The starting design is a nanobody (VHH) modelled against a bacterial glyoxalase/fosfomycin resistance/dioxygenase domain-containing protein. All structures and changes in binding here come from computation, not experiment.

Target: MELGAFSISLNVSNIEKSKNFYEALGFVITGGDISQKWLILRNGDSTTIGLFEGMFEKNMLTFNPGWNNQAKEVNPFNDIRQIQKELMSKGIALDAIIDENSSGPAHISLKDPDGNPVLIDQHR

Starting nanobody: QVQLQESGGGLVQAGGSLRLSCVASGRISVIDLMVWFRQAPGKERKFVAAITYEGKNYAESVKGRFTISRDNAKNTVHLQMNSLKPEDTAVYYCHSFDYFKPEEYWGKGTQVTVSS

Computed backbone of the complex, before any changes:
């Protein structure tokens, strides 16, 4: 089972300081607007983080089936309904569930055992 | 493509209430992170409220007066605005994010005008 591209959304208290920190680590801004208190940053061609000041409390892990970490489409890929079925068969509790008879874009959400939010978001 | 449509704006007296709606359509389920921003004339867009699957957050200037909510079955996010003040006058925008295609999903906005 492959979940696709990975990113993490970080709740930050001061986006200017966080921007400077991640830029010092070699991240570059690829999206967002600092005056709107959000930025998307990438390091190399494989690592993506989002910085958000005051929009949510918990950092959030996101996976995108059908995409790779280089933001390119992957074919074939594990459809999210297949992912949902497999997780449920393993006894994993889901906060959002998809109609298994549907197709195309969809999302499921869950929490890990420590309450960290995980989103699986299929865009195709 | 993703399309966002704001509605519910208008003219209201100070102390009044308005309820804004943002309806999403297209390829995306807009539920993962939805954010309301506002833009006063000659100013930059500023954060108002956000909703995720795990919670809600508000700017300090609206906390206790505004409530964000969503109806996943209708792909709709609402902003209930109570105790409105003249400084709440702005165009209100809903927004959805895409981290891997750096395209931003914005609505066209809805005008809120609060008279004193």
């Amino acid at each position: 089972m492959e979940l696709g591209a990975f990113s993490i959304s970080l709740n930050v208290s001061n986006i200017e300081k966080s921007k400077n920190f991640y830029e010092a680590l070699g991240f570059v801004i690829t999206g967002g607007d600092i005056s709107q208190k959000w930025l998307i940053l990438r390091n190399g061609d494989s690592t993506t983080i989002g910085l958000f000041e005051g929009m949510f409390e918990k950092n959030m892990l996101t996976f995108n089936p059908g995409w790779n970490n280089q933001a390119k489409e992957v074919n074939p890929f594990n459809d999210i309904r297949q992912i949902q079925k497999e997780l449920m068969s393993k006894g994993i509790a889901l906060d959002a569930i998809i109609d298994e008879n549907s197709s195309g874009p969809a999302h499921i959400s869950l929490k890990d055992p420590d309450g960290n939010p995980v989103l699986i978001d299929q865009h195709r | 493509q993703v399309q966002l449509q704001e509605s519910g704006g208008g003219l209201v007296q100070a102390g009044g209430s308005l309820r804004l709606s943002c309806v999403a359509s297209g390829r995306i389920s807009v539920i993962d992170l939805m954010v309301w921003f506002r833009q006063a004339p000659g100013k930059e867009r500023k954060f108002v409220a956000a909703i995720t699957y795990e919670g809600k957050n508000y700017a300090e200037s609206v906390k206790g007066r505004f409530t964000i909510s969503r109806d996943n079955a209708k792909n709709t996010v609402h902003l209930q605005m109570n105790s409105l003040k003249p400084e709440d006058t702005a165009v209100y925008y809903c927004h959805s994010f895409d981290y891997f295609k750096p395209e931003e999903y914005w609505g066209k906005g809805t005008q809120v005008t609060v008279s004193s």

Residues are numbered sequentially along each chain, not by an antibody scheme. The nanobody lies across the target's strands, with CDR1 near target H107 and CDR2 against target M55, F56 and L119. CDR3 reaches from target W38 to A71, and the framework leans on target Q36. This design is the first template, the best so far, against which a mutant is judged.

## Mutant 1

Problem: What does D32F/T52Y, in CDR1 and CDR2, do?

Solution: Predicted binding is weaker, and no reliable pose emerges. Removing the charge of D32 near target D121 looks attractive, but two new rings may crowd the site, particularly where the small T52 meets target F56.

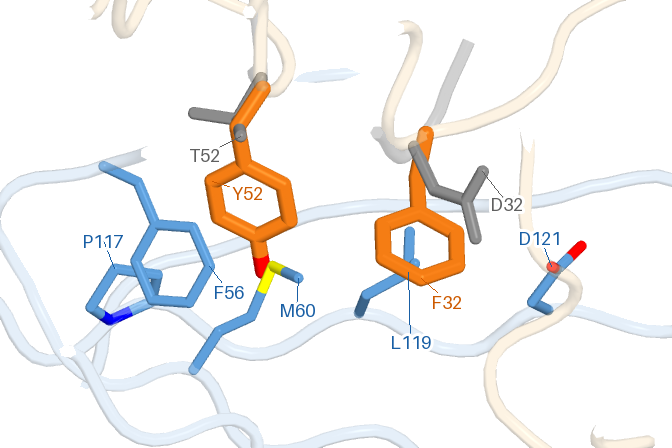
D32F/T52Y on the template's pose near target F56 and D121, with old side chains gray, new ones orange and target residues blue. In every panel, a dashed line is a polar contact in that particular model; the text counts only contacts that most of the models share.

## Mutant 2

Problem: How does CDR2 respond to E54R/G55R?

Solution: The modelled interface deteriorates sharply, leaving the pose uncertain. E54 lies against target K58, which could repel arginine. G55 has no lasting contact, but its flexibility may help the loop turn.

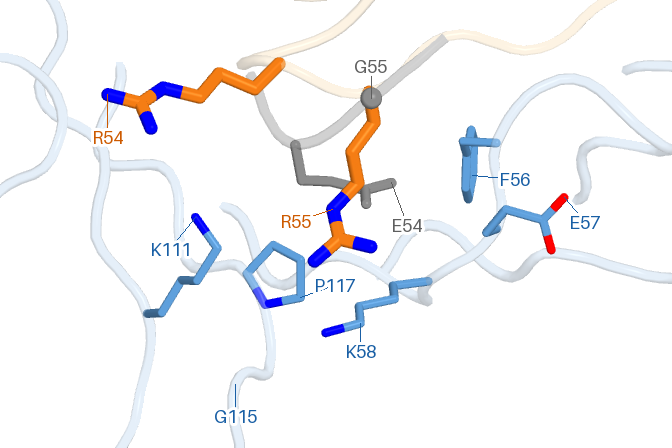
E54R/G55R on the template's pose, near target K58 and P117.

## Mutant 3

Problem: What follows from S29T/L33F/N57D/P102S, spanning all three CDRs?

Solution: Predicted binding is much weaker, with no dependable placement. In the template, S29 hydrogen-bonds to target H107, while L33 and N57 both touch target F56. Extra bulk or charge could disturb that patch, but no single mutation can be blamed.

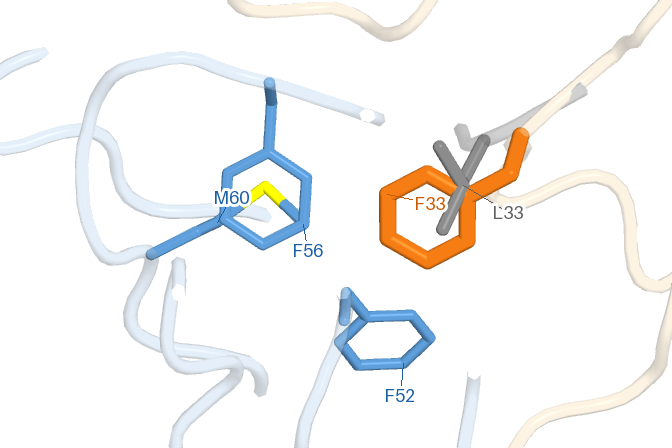
L33F with target F52, F56 and M60.

## Mutant 4

Problem: What about P102D alone, in CDR3?

Solution: The modelled interface deteriorates greatly, and no clear pose remains. P102 only grazes target T30, so contacts do not explain this. An added charge or altered loop shape might.

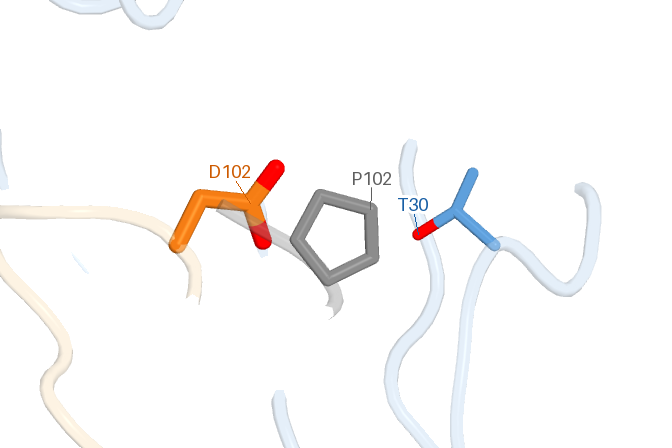
P102D on the template's pose, beside target T30.

## Mutant 5

Problem: What happens when CDR3 carries F100T?

Solution: Far weaker binding is predicted, without a trustworthy pose. F100 nestles among target A5, F6, S7, T48, N64 and A71. Threonine is probably too small to fill that space.

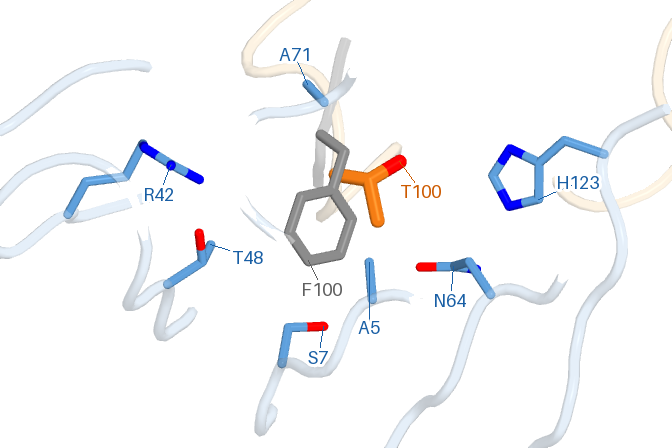
F100T among target A5, S7, T48 and A71.

## Mutant 6

Problem: How does K56T/Y99F, in CDR2 and CDR3, compare?

Solution: Predicted binding is stronger, and this becomes the template. Position 99 gives up its hydrogen bond to target S9 and its contact with target I40, but keeps target F52 and reaches target M60 and L119. Those nonpolar neighbours plausibly suit phenylalanine. Position 56 has no stable contact either way, though it could still contribute.

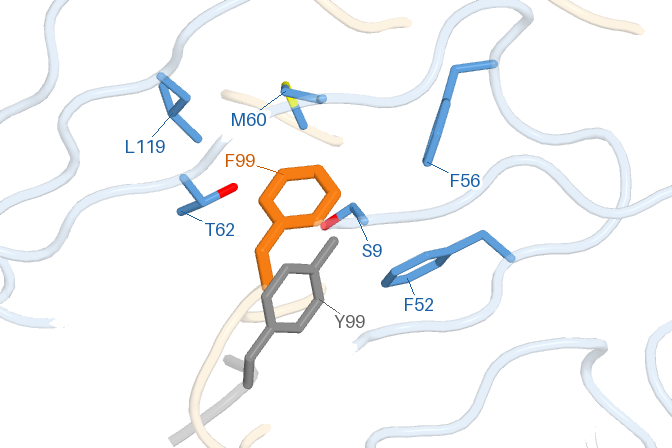
Y99F near target S9, F52, M60 and L119, with the old binder laid onto the new pose.

## Mutant 7

Problem: Where does A50M/F97Y/F99L/F100Y, in CDR2 and CDR3, lead?

Solution: The modelled interface deteriorates. M50 adds target F56, Y97 hydrogen-bonds to target W38, and Y100 to target N69 and the F6 backbone. However, position 97 leaves target M55, and L99 trades target M60 and L119 for S7, I40 and G50. Extra hydrogen bonds do not guarantee a gain.

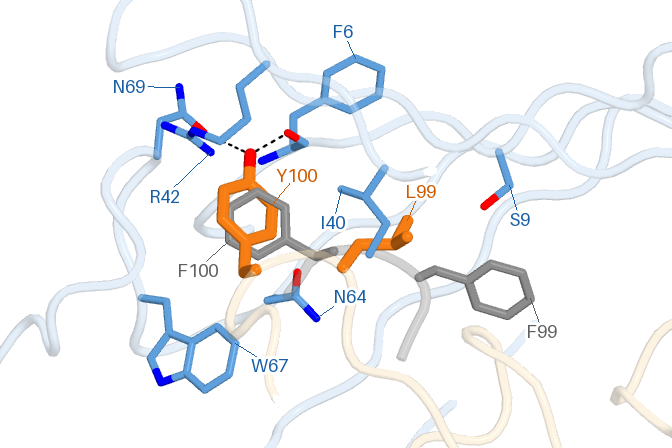
F99L/F100Y with target F6, S9, I40 and N69.

## Mutant 8

Problem: What is the effect of S29H/F97L/F100Y, in CDR1 and CDR3?

Solution: Predicted binding is essentially unchanged, so the template stays. Position 29 loses hydrogen bonds to target D121 and H123, and L97 keeps only target W38. Y100 retains most of the pocket and bonds to the target N68 backbone. Gains and losses may cancel.

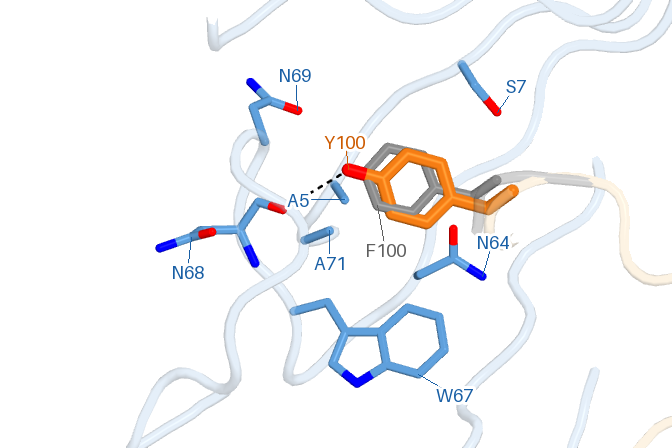
F100Y among target S7, W67, N68 and A71.

## Mutant 9

Problem: What does D98T do in CDR3?

Solution: The modelled interface improves, and the mutation is kept. D98 hydrogen-bonds to target H123, whereas T98 merely brushes target W38 and I40, and binder P102 now meets target I40. Shedding a charge at the interface may be worth more than the bond.

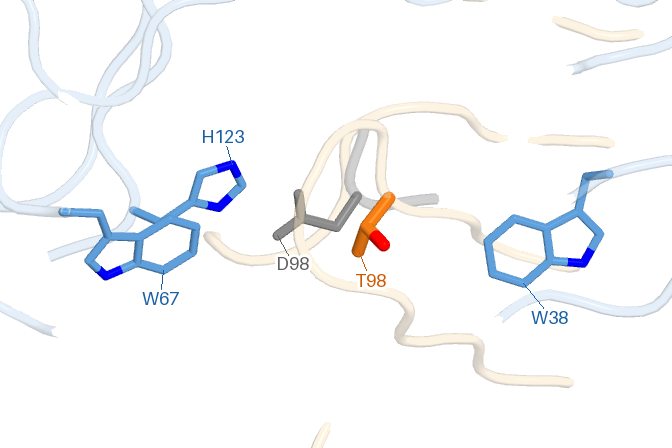
D98T with target W38, W67 and H123.

## Mutant 10

Problem: How does L33I/N57S/F97N/P102G, across the three CDRs, fare?

Solution: Stronger binding is predicted, giving a new template with a shifted pose. Position 33 moves from target F52 and M55 to W38 and I40. The hydrogen bond from position 57 switches from the target's G54 backbone to its Q36 backbone. N97 keeps target W38, G102 makes little contact, and binder D32 no longer sits by the like-charged target D121. The credit belongs to the combination.

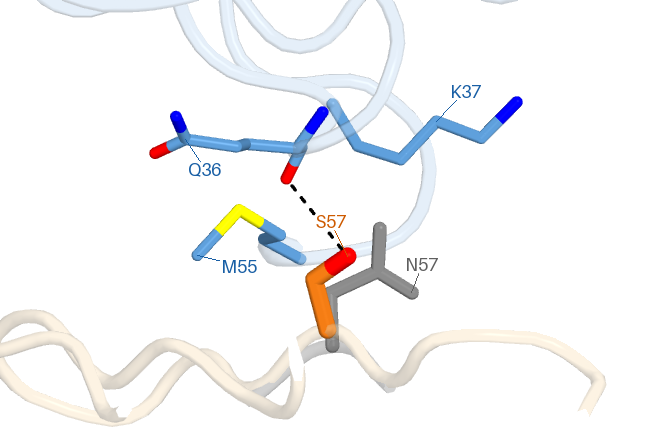
N57S near target Q36 and M55, with the old binder laid onto the new pose.

## Mutant 11

Problem: What if I33L restores the original CDR1 residue?

Solution: Predicted binding is now far weaker. Leucine keeps target W38 but exchanges target I40 for Q36 and M55, and binder S57 loses its hydrogen bond. Leucine served in the earlier pose, but this one apparently needs isoleucine's branching close to the backbone.

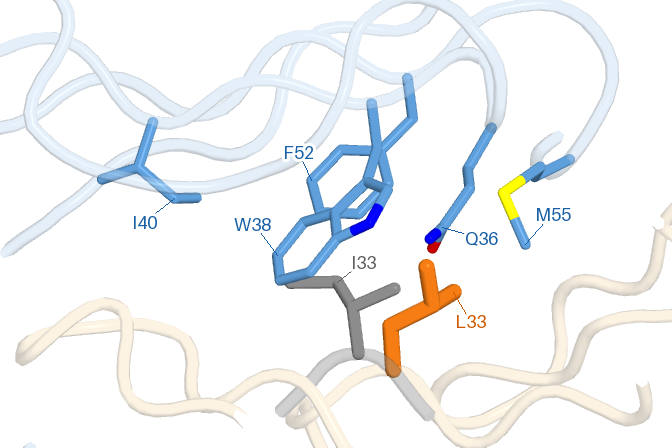
I33L with target Q36, W38, I40 and M55.

## Mutant 12

Problem: What comes of I31E/N97I/F100W/K101Y, in CDR1 and CDR3?

Solution: The modelled interface deteriorates. E31 gains hydrogen bonds to target N64 and H123 but puts a negative charge beside target D121, a possible cost. I97, W100 and Y101 keep their predecessors' partners, while binder I33 loses target I40 and S57 its hydrogen bond.

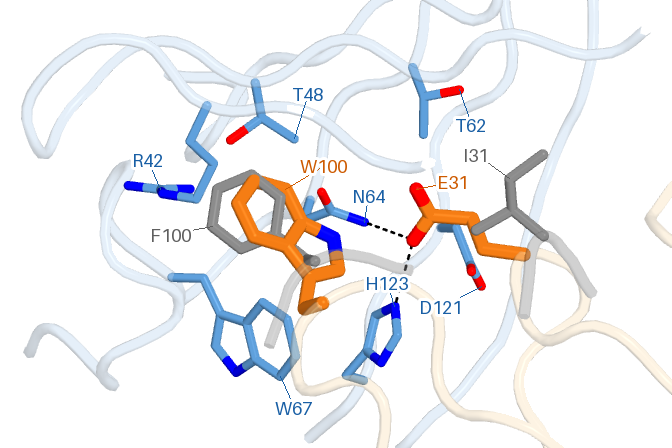
I31E/F100W with target N64, W67, D121 and H123.

## Mutant 13

Problem: How does Y53N/F100L, in CDR2 and CDR3, turn out?

Solution: Predicted binding is much weaker, and the pose is unresolved. Y53 covers target M60 and L119 and hydrogen-bonds to target S109, while F100 fills its pocket by target W67. The shorter replacements probably reach less of both surfaces.

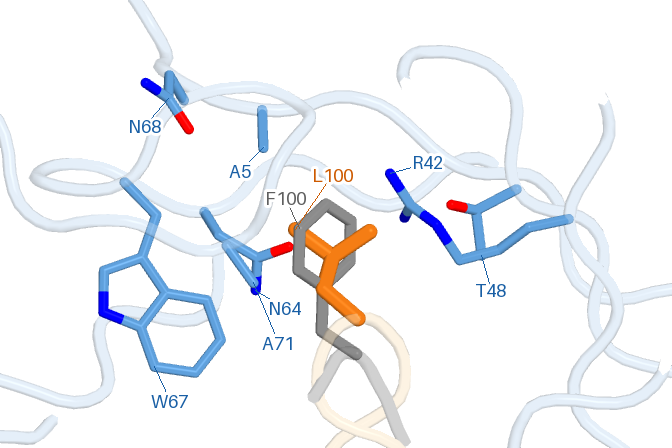
F100L among target A5, T48, W67 and A71.

## Mutant 14

Problem: What does N97F/T98G/K101T do to CDR3?

Solution: The modelled interface improves, and all three mutations join the template. N97 touches only target W38, while the restored phenylalanine also covers target T30, G31 and I40. T101 lies against target W67 instead of A71, and position 98 remains without a regular partner. Broader packing is a plausible cause, though no mutation is isolated.

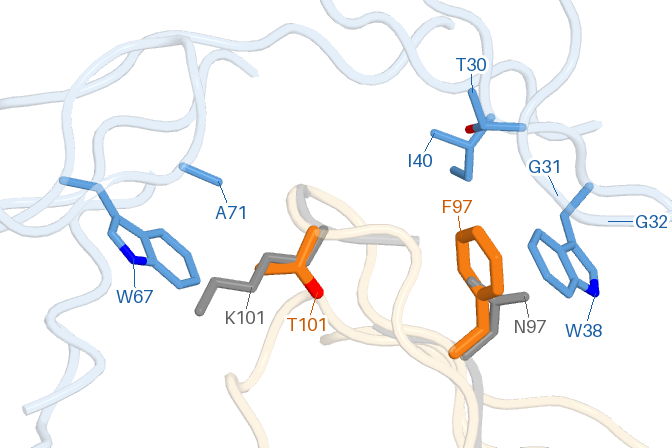
N97F/K101T with target T30, G31, W38, I40 and W67.

## Mutant 15

Problem: What results from Y53Q/F97V, in CDR2 and CDR3?

Solution: Much weaker binding is predicted. Q53 hydrogen-bonds to target S9 rather than S109 and loses target F56 and L119. V97 holds only target W38. A replacement hydrogen bond seemingly cannot repay the packing of two rings.

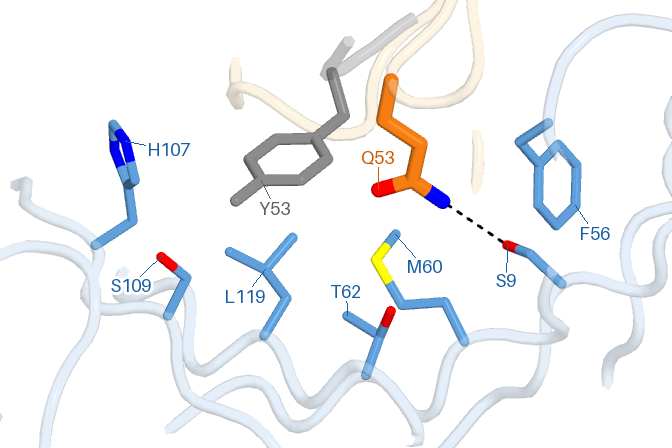
Y53Q with target S9, F56, M60, S109 and L119.

## Mutant 16

Problem: How does CDR1 take S29V/I31V?

Solution: The modelled interface deteriorates severely, and the pose moves. S29 makes only glancing contacts and I31 rests on target L119, but neither valine finds a lasting partner. Between them, binder V30 loses target H107, L119 and its backbone hydrogen bond to target D121, suggesting that the loop lifts away.

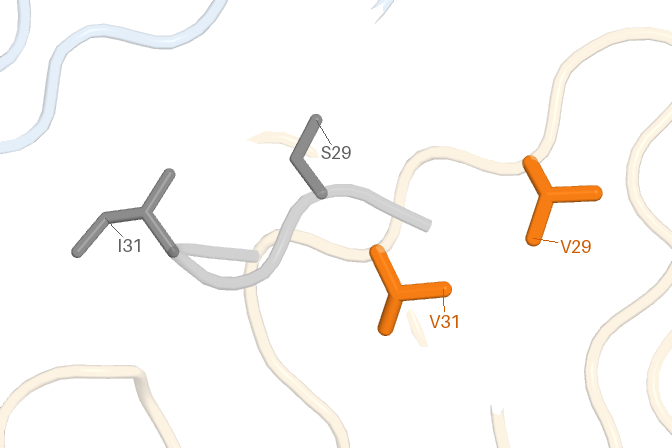
S29V/I31V, with the old binder laid onto the new pose.

## Mutant 17

Problem: What about I33T/T56N/F100V/T101I, in all three CDRs?

Solution: Predicted binding is far weaker, and no convincing pose is found. T33 offers less nonpolar surface to target W38 and I40, and valine shrinks the ring at 100. Both positions are already known to be sensitive, though the other two mutations may matter too.

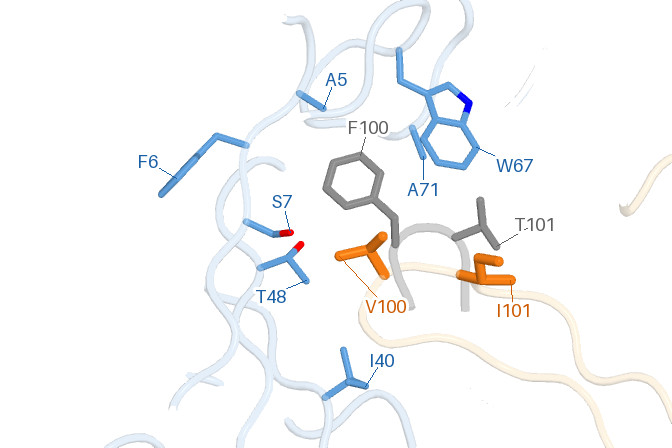
F100V/T101I on the template's pose, near target T48, W67 and A71.

## Mutant 18

Problem: What does F99W alone do in CDR3?

Solution: The modelled interface deteriorates. Tryptophan keeps target S7, I40, T48, G50 and F52, adds target S9 and hydrogen-bonds to S7. Yet binder F100 loses target N69, and R27 loses target H123. The larger ring may nudge its neighbours out of place.

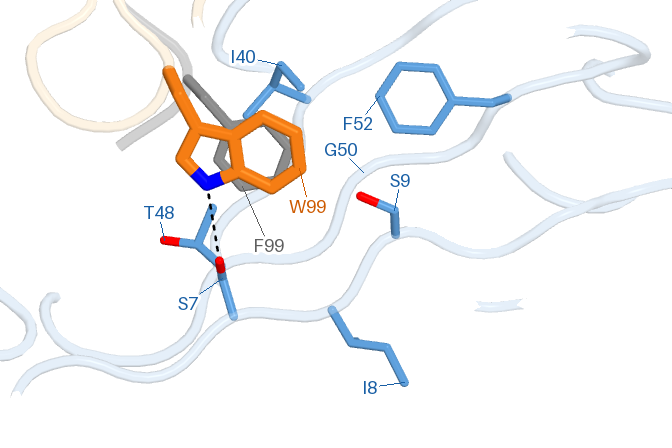
F99W among target S7, S9, I40 and F52.

## Mutant 19

Problem: How does S57V/F97E/F100N, in CDR2 and CDR3, perform?

Solution: Predicted binding is weaker. Valine lacks the hydroxyl of S57, and the bond to the target Q36 backbone disappears. E97 bonds to the target G32 backbone but leaves target T30 and I40, and N100 retains only target W67. Lost packing is a likely cost.

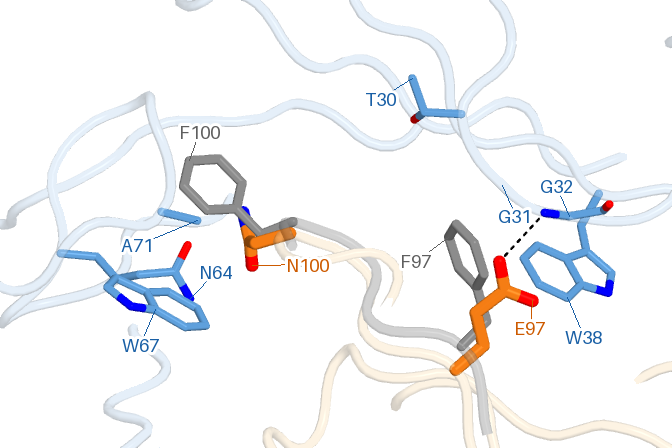
F97E/F100N with target G31, G32, W38 and W67.

## What this target wants

The best design is mutant 14, which differs from the start by L33I/K56T/N57S/D98G/Y99F/K101T/P102G. Its predicted binding is far stronger, and its interface is modelled with confidence.

Final nanobody: QVQLQESGGGLVQAGGSLRLSCVASGRISVIDIMVWFRQAPGKERKFVAAITYEGTSYAESVKGRFTISRDNAKNTVHLQMNSLKPEDTAVYYCHSFGFFTGEEYWGKGTQVTVSS

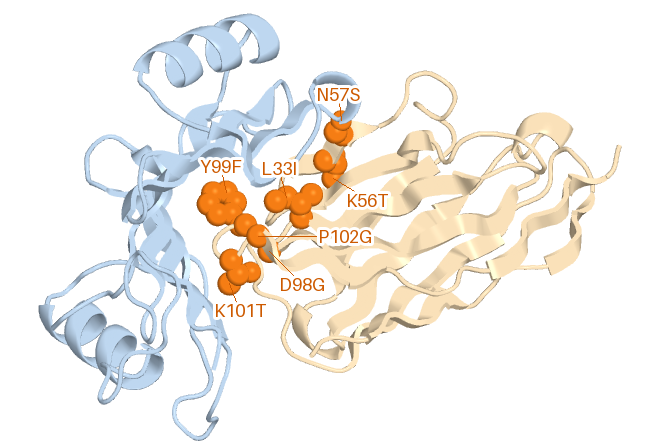
The final complex, with the target pale blue, the binder pale orange and side chains that differ from the start as orange spheres.

The predictions favor an aromatic CDR3: F97 over target W38 and I40, F99 against target I40 and F52, and F100 between target A5, T48, W67 and A71. Position 97 accepts smaller residues in some combinations, and tyrosine at 100 is tolerated in one, but every mutant without a ring at 100 fares worse.

In the final pose they also favor isoleucine at 33, tyrosine at 53 to span target F56, M60, L119 and S109, and serine at 57 to reach the target Q36 backbone. V30 and I31 hold CDR1 against target L119. Only the preference at 33 is isolated by a single mutation.

The predictions argue against aspartate at 98 or 102, tryptophan at 99 and, less certainly, added negative charge beside target D121. Overall, they favor well-fitted nonpolar packing over extra hydrogen bonds.